Reading a helical groove: which side chains suit the HEPN domain-containing protein?

How do you hold on to a surface that is greasy in one spot and charged almost everywhere else? That is the problem posed by this site on the target, HEPN domain-containing protein. Its helices present an exposed phenylalanine and an isoleucine, ringed by lysines, arginines and glutamates. A binder must cover the greasy patch and also put the right charge beside each charged neighbor. The binder here is a 64-residue miniprotein that meets the target through its second and third helices. The complexes and the binding effects below all come from computation; none was measured in a laboratory. Each mutant is built on the best design so far and compared with it.

Target sequence: MDNSLLDYCNEMASITSSYPDLQNRNIVGRAYYHAFHHAKFHLDSRLDWIQTTTKGGVHMQLYSKLKGYDKEVSSITKLNAEKLYSKLNALKKLRTRADYKLESVITKEIANFSIEESKRISELFIEI

Starting binder: NKKKERVKKKAKKAMFKALKSGKSISKVIRIGLKILKKYLPDMVDLHVDIVLDIVNEVKKELKQ

Structure prediction before any mutation:
């Protein structure tokens, strides 16, 4: 699983932009996608997911599985599933703010948090 | 409700202390989210919004 998208986020964060709010929004979005993609890859490969009847896109399907996690059919603990859900949900909320709430300012500090949290999600899969 | 407000106050106190001691805003946000996860686990969808509001409050209170 490559980390090029997260690496690009770090590179973007070090560049001064004429459009800093837009750049920060872009970083938040890409950091979330990195985290989601890594989580889906590892969970799909580590969990015997029964096909869900949850309607919606792949994001909603992953969150439904994490929220309704049943430890009897999976190799990850409930504590780790809750930790992962909490971190992914925080990044998803920030991505939604970045994409759809244009009146909100996305600061450099928020973009940095998104990068750091995305990295922490990747590191969580080393531990589980 | 009263539990939500007590937990918000607890989070704000810890976040203020962290910011005043020189922690990054990223770390301050993470501290707040950790507290909300521990004491308000059934409100996860609101945690980011609550913490970002607190960040704005504590930054204002530390303004020179």

1. Lys37 sits on the binder's second helix, where it lies against the target's Ser86. What might happen with glutamine in place of Lys37, which removes the positive charge but keeps a long, polar side chain? The modelled interface improves, and the mutation is carried forward. Gln37 still rests on Ser86 and now hydrogen-bonds to it, although the binder's Val44 loses its packing on the target's Asn89. A likely reason is that a neutral amide pairs well with the serine's hydroxyl.

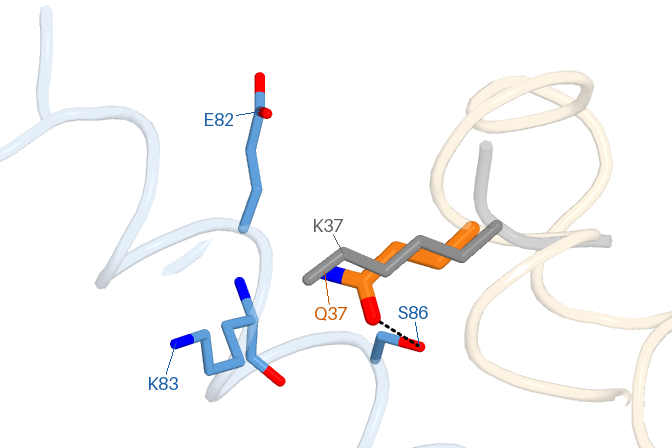
Glutamine (orange) in place of Lys37 (gray) on the binder, with the target's Glu82, Lys83 and Ser86 in blue. Dashes in these pictures mark polar contacts in a single prediction; the text counts only contacts that most of the models share.

2. Ile29, also on the second helix, covers the target's Phe113. Would glutamine in place of Ile29, similar in length but polar, serve as well? This mutant ranks worse, so Ile29 stays. The binder shifts to a different pose, in which Gln29 hydrogen-bonds to the target's Thr107 and touches Ile110 instead of Phe113. The polar amide is probably a poor substitute for a greasy side chain against an aromatic ring.

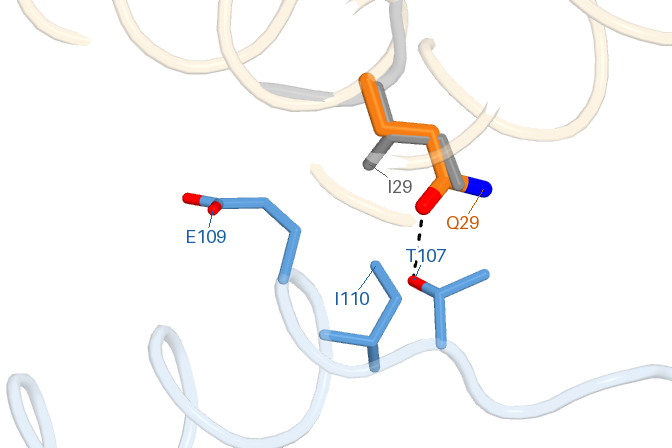
Glutamine in place of Ile29, with the old binder laid onto the new pose and the target's Thr107, Glu109 and Ile110 shown.

3. The next mutant combines three mutations: leucine in place of Lys10, glutamate in place of Arg30, and lysine in place of Gln37. Lys10, on the first helix, has no steady contact with the target. Arg30 lies along the target's Arg120, a neighbor of like charge, and Gln37 holds Ser86. Does reversing the charge at position 30 help? Predicted affinity falls sharply, and none of the three is kept. The model no longer settles on a trustworthy arrangement, so there are no contacts to interpret, and the blame can't be divided among the mutations.

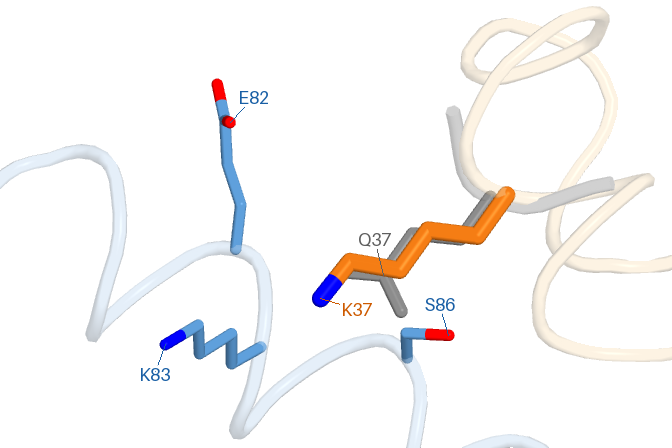
Lysine in place of Gln37, near the target's Glu82, Lys83 and Ser86.

4. Leu52, on the third helix, packs against the target's Ile110. What does valine in place of Leu52 do, being just as greasy but shorter? It is predicted to bind worse, and leucine stays. Val52 makes only slight contact with Ile110 and Arg97, even though Val44 regains its contacts with Asn89, including a hydrogen bond from its own backbone. The shorter side chain probably fills less of the space beside Ile110.

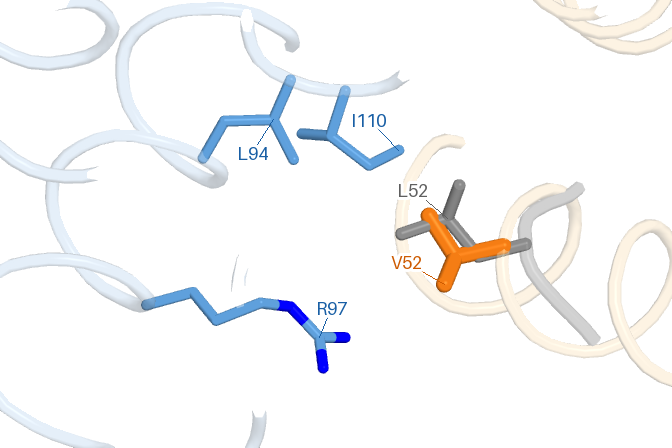
Valine in place of Leu52, with the target's Leu94, Arg97 and Ile110.

5. Three neighbors on the second helix now change together: valine in place of Ile25, leucine in place of Ile29, and histidine in place of Leu33. Ile25 lies against the target's Glu109, while Ile29 and Leu33 both cover Phe113. Can the greasy patch spare one of its partners? This mutant ranks better, and all three mutations are carried forward. Val25 and Leu29 keep their predecessors' contacts, while His33 turns to Ser86. The binder's Asp45 gains a backbone hydrogen bond to the target's Lys93, but Gln37 loses its hydrogen bond to Ser86. Histidine's polarity may suit the serine, though the share owed to each mutation is unknown.

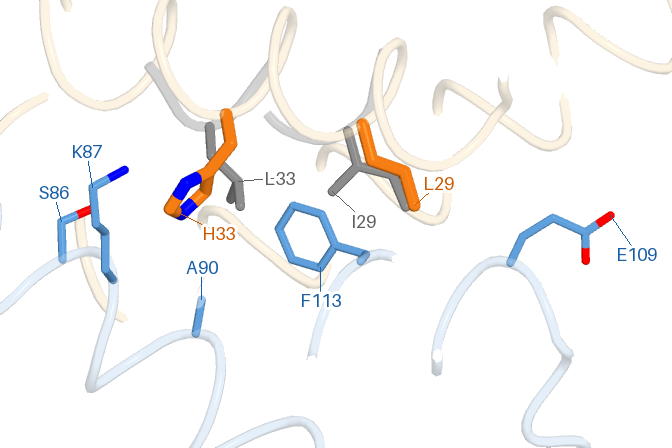
Histidine in place of Leu33 and leucine in place of Ile29, with the target's Ser86, Lys87, Ala90, Glu109 and Phe113.

6. Lys34 has no steady contact, yet the target's Lys87 is within reach of this part of the helix. What would you expect from glutamate in place of Lys34, a full reversal of charge? The mutation is computed to be favorable and joins the best design so far. Glu34 forms a salt bridge with Lys87. Around it, the side chains of Ser26 and Arg30 now hydrogen-bond to the target's backbone at Phe113 and Glu116, and His33 hydrogen-bonds to Ser86. Opposite charges attract, which is the simplest explanation for the gain.

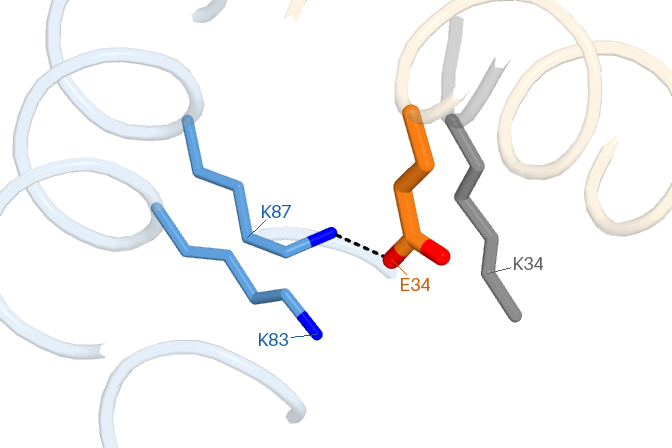
Glutamate in place of Lys34, with the target's Lys83 and Lys87.

7. Consider proline in place of Val25, threonine in place of Glu34, and serine in place of Asp49. Val25 rests on Glu109, Glu34 pairs with Lys87, and Asp49, on the third helix, forms a salt bridge with the target's Arg97. Can the interface absorb all three? The modelled interface deteriorates badly, with no dependable pose, and the best design so far is unchanged. Proline tends to disrupt the middle of a helix, and two charged partners are also gone; either could be responsible.

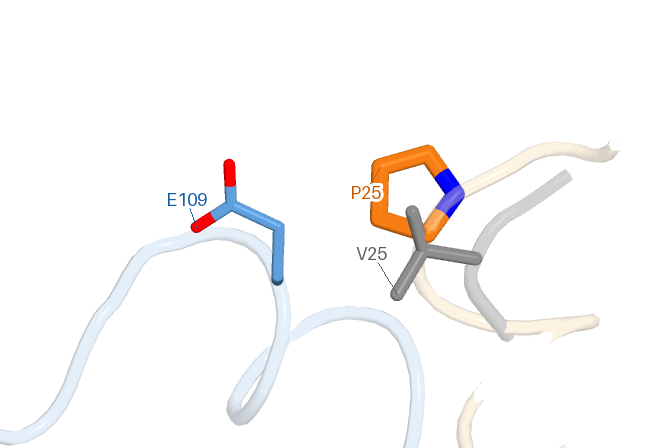
Proline in place of Val25, beside the target's Glu109.

8. Another triple puts glutamine in place of Leu29, serine in place of Arg30, and asparagine in place of Gln37. Leu29 covers Phe113. Arg30 forms a salt bridge with Glu117, hydrogen-bonds to the backbone of Glu116 and lies along Arg120, with Lys87 as a like-charged neighbor. Gln37 packs on Lys83 and Ser86. Are smaller or more polar side chains enough here? The mutant ranks far worse, and nothing is kept. Once again the model gives no reliable placement. Losing both greasy cover and a positive charge may contribute, but this mutant can't separate them.

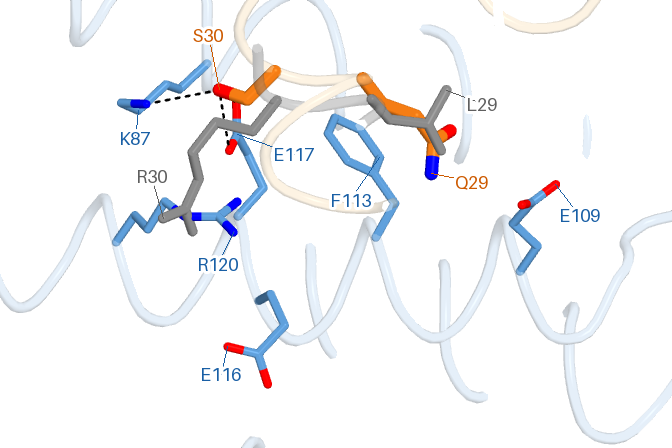
Serine in place of Arg30 and glutamine in place of Leu29, with the target's Lys87, Glu109, Phe113, Glu116, Glu117 and Arg120.

9. Now glutamine replaces Ser26, glutamate replaces Arg30, and arginine replaces Lys59. Ser26 hydrogen-bonds to the backbone of Phe113, Arg30 has the contacts just described, and Lys59, on the third helix, forms a salt bridge with Glu109. Arg120 could welcome a glutamate, but what of its neighbors? Predicted affinity drops by a large margin, and all three mutations are dropped. Glu30 does pair with Arg120, yet it also sits near Glu116 and Glu117, whose like charge probably repels it. Gln26 packs on Asn112 and Phe113, Arg59 finds no steady partner, and Glu34 loses Lys87.

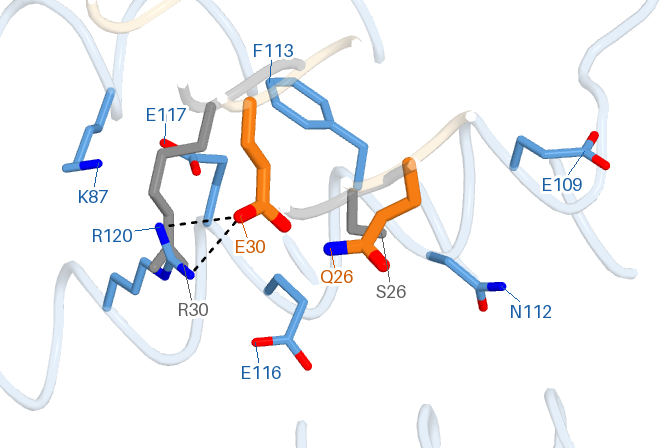
Glutamate in place of Arg30 and glutamine in place of Ser26, with the target's Lys87, Glu109, Asn112, Phe113, Glu116, Glu117 and Arg120.

10. His33 packs on Ser86 and hydrogen-bonds to it. How much is that worth? Serine in place of His33 is a direct test. The prediction hardly moves, so the best design so far keeps its histidine. Ser33 only grazes Phe113, and the hydrogen bond is gone. The inference is that the histidine's contacts with Ser86 add little to the predicted binding.

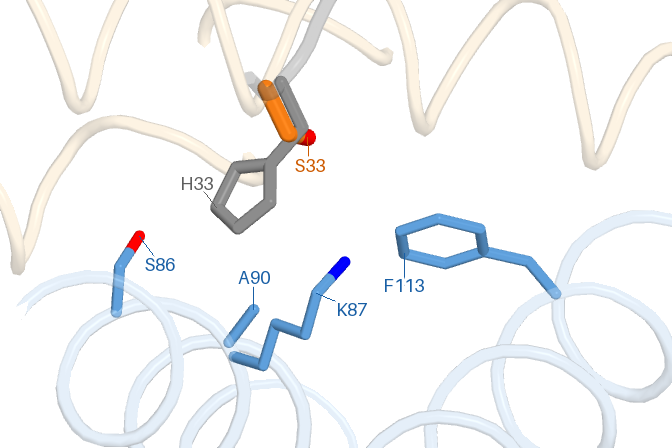
Serine in place of His33, with the target's Ser86, Lys87, Ala90 and Phe113.

11. Histidine in place of Arg30 gives a shorter side chain with a weaker claim to positive charge. Can it replace an arginine that reaches Glu117, the backbone of Glu116 and Arg120? It is computed to be unfavorable, and Arg30 stays. His30 packs on and hydrogen-bonds to Arg120 but no longer engages either glutamate. Ser26 and His33 also lose their hydrogen bonds. The lost charge pairing is a reasonable explanation.

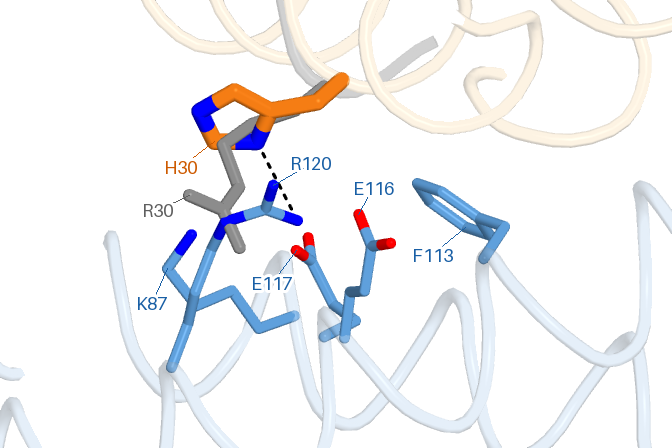
Histidine in place of Arg30, with the target's Lys87, Phe113, Glu116, Glu117 and Arg120.

12. Valine was shorter than Leu52; what about something larger? Tyrosine in place of Leu52 brings a bulky aromatic ring to the spot beside Ile110. This mutant is predicted to bind worse, and leucine remains. Tyr52 still packs on Ile110, so the contacts don't explain the loss. The ring's size or its polar hydroxyl may fit poorly here, but that is only a guess.

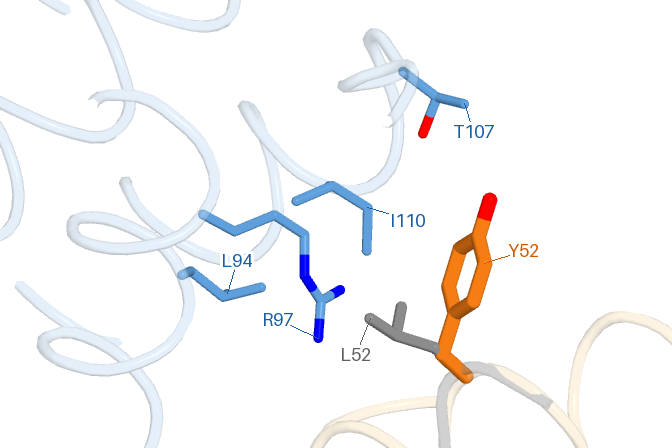
Tyrosine in place of Leu52, with the target's Leu94, Arg97, Thr107 and Ile110.

13. Here valine replaces Leu29, asparagine replaces Gln37, and asparagine replaces Val44. Leu29 covers Phe113, Gln37 packs on Lys83 and Ser86, and Val44, on the third helix, packs on the target's Tyr85, Ser86 and Asn89. Does a polar residue at position 44 suit those mixed neighbors? The modelled interface collapses to a far worse ranking without a settled pose, and no mutation is kept. Less greasy surface is a plausible cause, but the three changes can't be told apart.

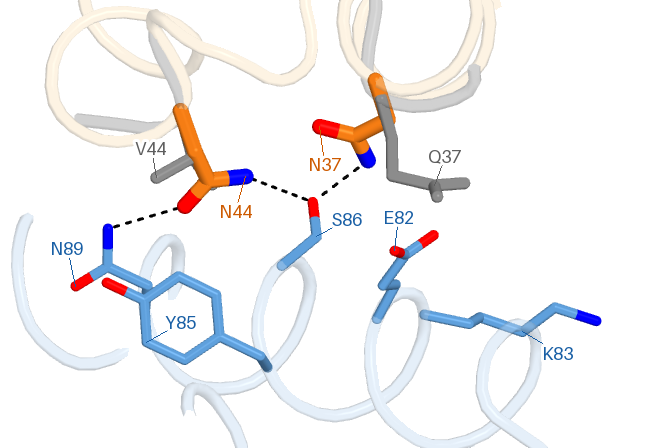
Asparagine in place of Val44 and in place of Gln37, with the target's Glu82, Lys83, Tyr85, Ser86 and Asn89.

14. What if position 44 stays greasy and grows? This mutant has isoleucine in place of Val44, along with valine in place of Leu29 and histidine in place of Glu34, the partner of Lys87. It ranks far worse, leaving the best design so far as it was. Val29 still packs on Phe113, and Ile44 keeps Tyr85 and Ser86 but loses Asn89. His34 has no steady contact, so the salt bridge with Lys87 is gone, and Arg30 loses its hydrogen bond to the backbone of Glu116. The missing negative charge is a likely contributor, not a proven one.

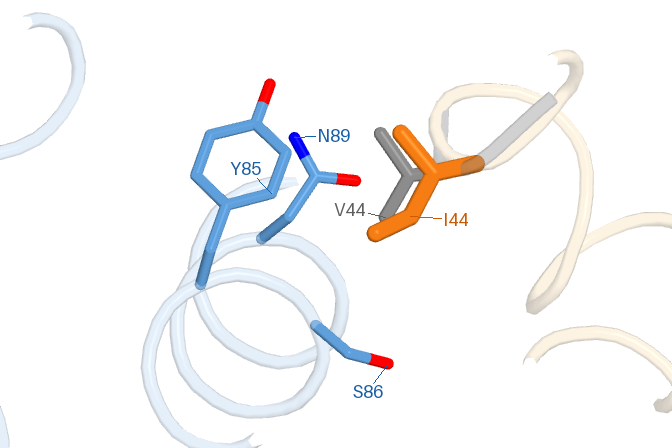
Isoleucine in place of Val44, with the target's Tyr85, Ser86 and Asn89.

15. Ser26 hydrogen-bonds to the backbone of Phe113. Does that bond matter? Alanine in place of Ser26 removes the hydroxyl and little else. Predicted binding stays about level, and serine is retained. Ala26 packs on Asn112 and Phe113, and that contact may offset the lost hydrogen bond.

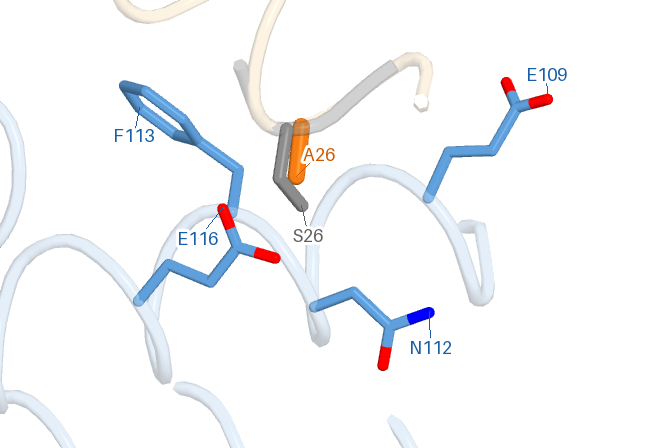
Alanine in place of Ser26, with the target's Glu109, Asn112, Phe113 and Glu116.

16. Back to Arg30, now with serine in its place and nothing else changed. Can a small polar residue satisfy this charged corner? Predicted affinity falls, and arginine stays. Ser30 does hydrogen-bond to Glu117 and Arg120, but it carries no charge to pair with the glutamate, which probably accounts for the loss.

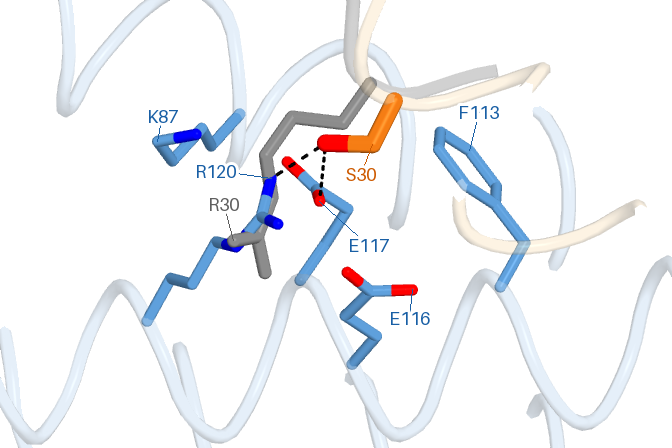
Serine in place of Arg30, with the target's Lys87, Phe113, Glu116, Glu117 and Arg120.

17. Asp49 forms a salt bridge with Arg97. Would glutamate in place of Asp49, with the same charge on a longer side chain, hold it too? The ranking is essentially unchanged, so aspartate stays. Glu49 has no steady contact, and Asp45 loses its backbone hydrogen bond to Lys93. Why these losses cost nothing in the prediction isn't clear from the contacts.

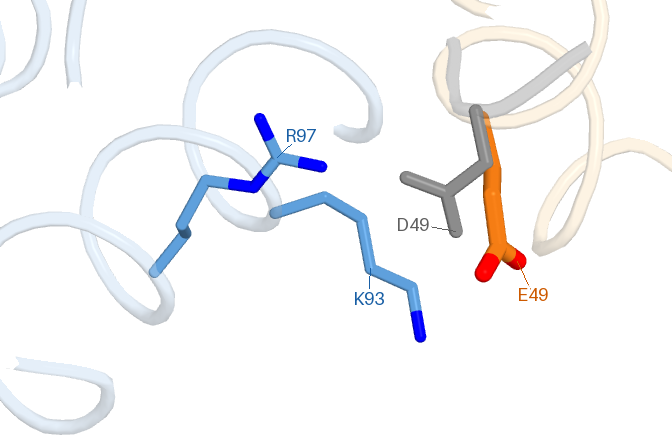
Glutamate in place of Asp49, with the target's Lys93 and Arg97.

18. Finally, leucine in place of His33 restores the starting residue in an otherwise improved binder. Is more grease on Phe113 welcome? The mutant ranks worse, and histidine stays. Leu33 does return to Phe113, but the contacts with Ser86 disappear, as do Glu34's salt bridge with Lys87 and Arg30's hydrogen bond to the backbone of Glu116. Losing those polar contacts probably outweighs the added greasy one.

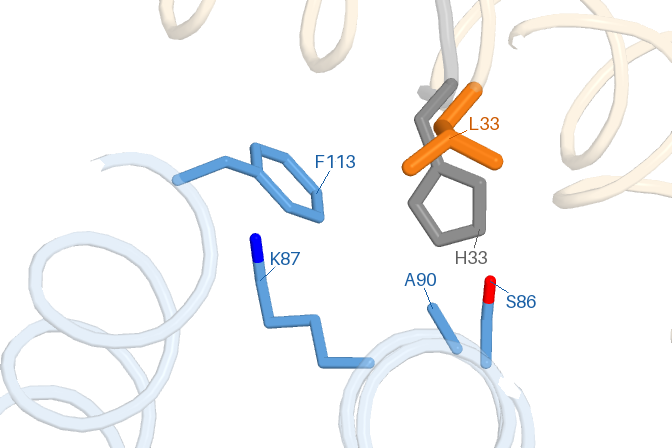
Leucine in place of His33, with the target's Ser86, Lys87, Ala90 and Phe113.

The best design overall is therefore the mutant from paragraph 6. It carries Val25, Leu29, His33, Glu34 and Gln37, and it is predicted to bind far better than the starting binder.

Final binder: NKKKERVKKKAKKAMFKALKSGKSVSKVLRIGHEILQKYLPDMVDLHVDIVLDIVNEVKKELKQ

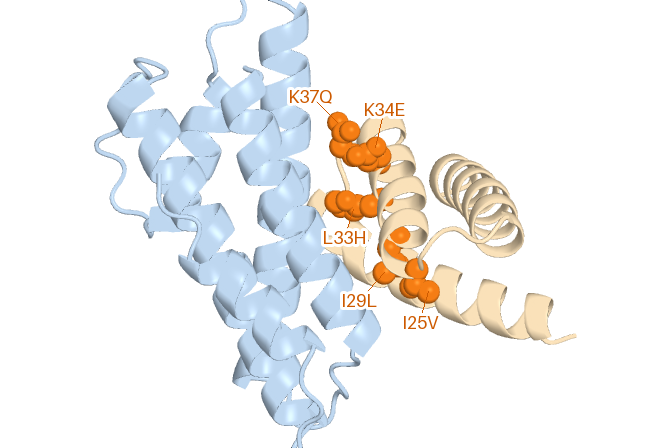
The whole final complex, with the target in pale blue, the binder in pale orange, and the side chains that differ from the start as orange spheres.

What does this target want from a binder? The predictions favor a greasy residue at position 29 to cover Phe113: glutamine alone does worse there, while leucine arrived in a successful group. Position 52 favors leucine beside Ile110, since both a shorter and a bulkier residue rank worse. Position 30 calls for arginine, facing Glu116 and Glu117; serine and histidine each lose ground alone, and glutamate appears only in mutants that fail badly.

Position 34 favors a negative charge for Lys87, and position 37 favors glutamine over lysine near Ser86. Position 33 tolerates histidine or serine but not leucine, so extra grease is not always a gain. Positions 26 and 49 look forgiving, as alanine and glutamate respectively change little. Valine at position 44 packs well in the model, but its replacements were tried only in groups, so its importance remains uncertain. So does the harm done by proline at position 25. Asp45 and Val48 also make contacts in the final model, but they were never varied.

Above all, the predictions advise against placing a negative charge beside Glu116 and Glu117, or giving up the greasy cover on Phe113.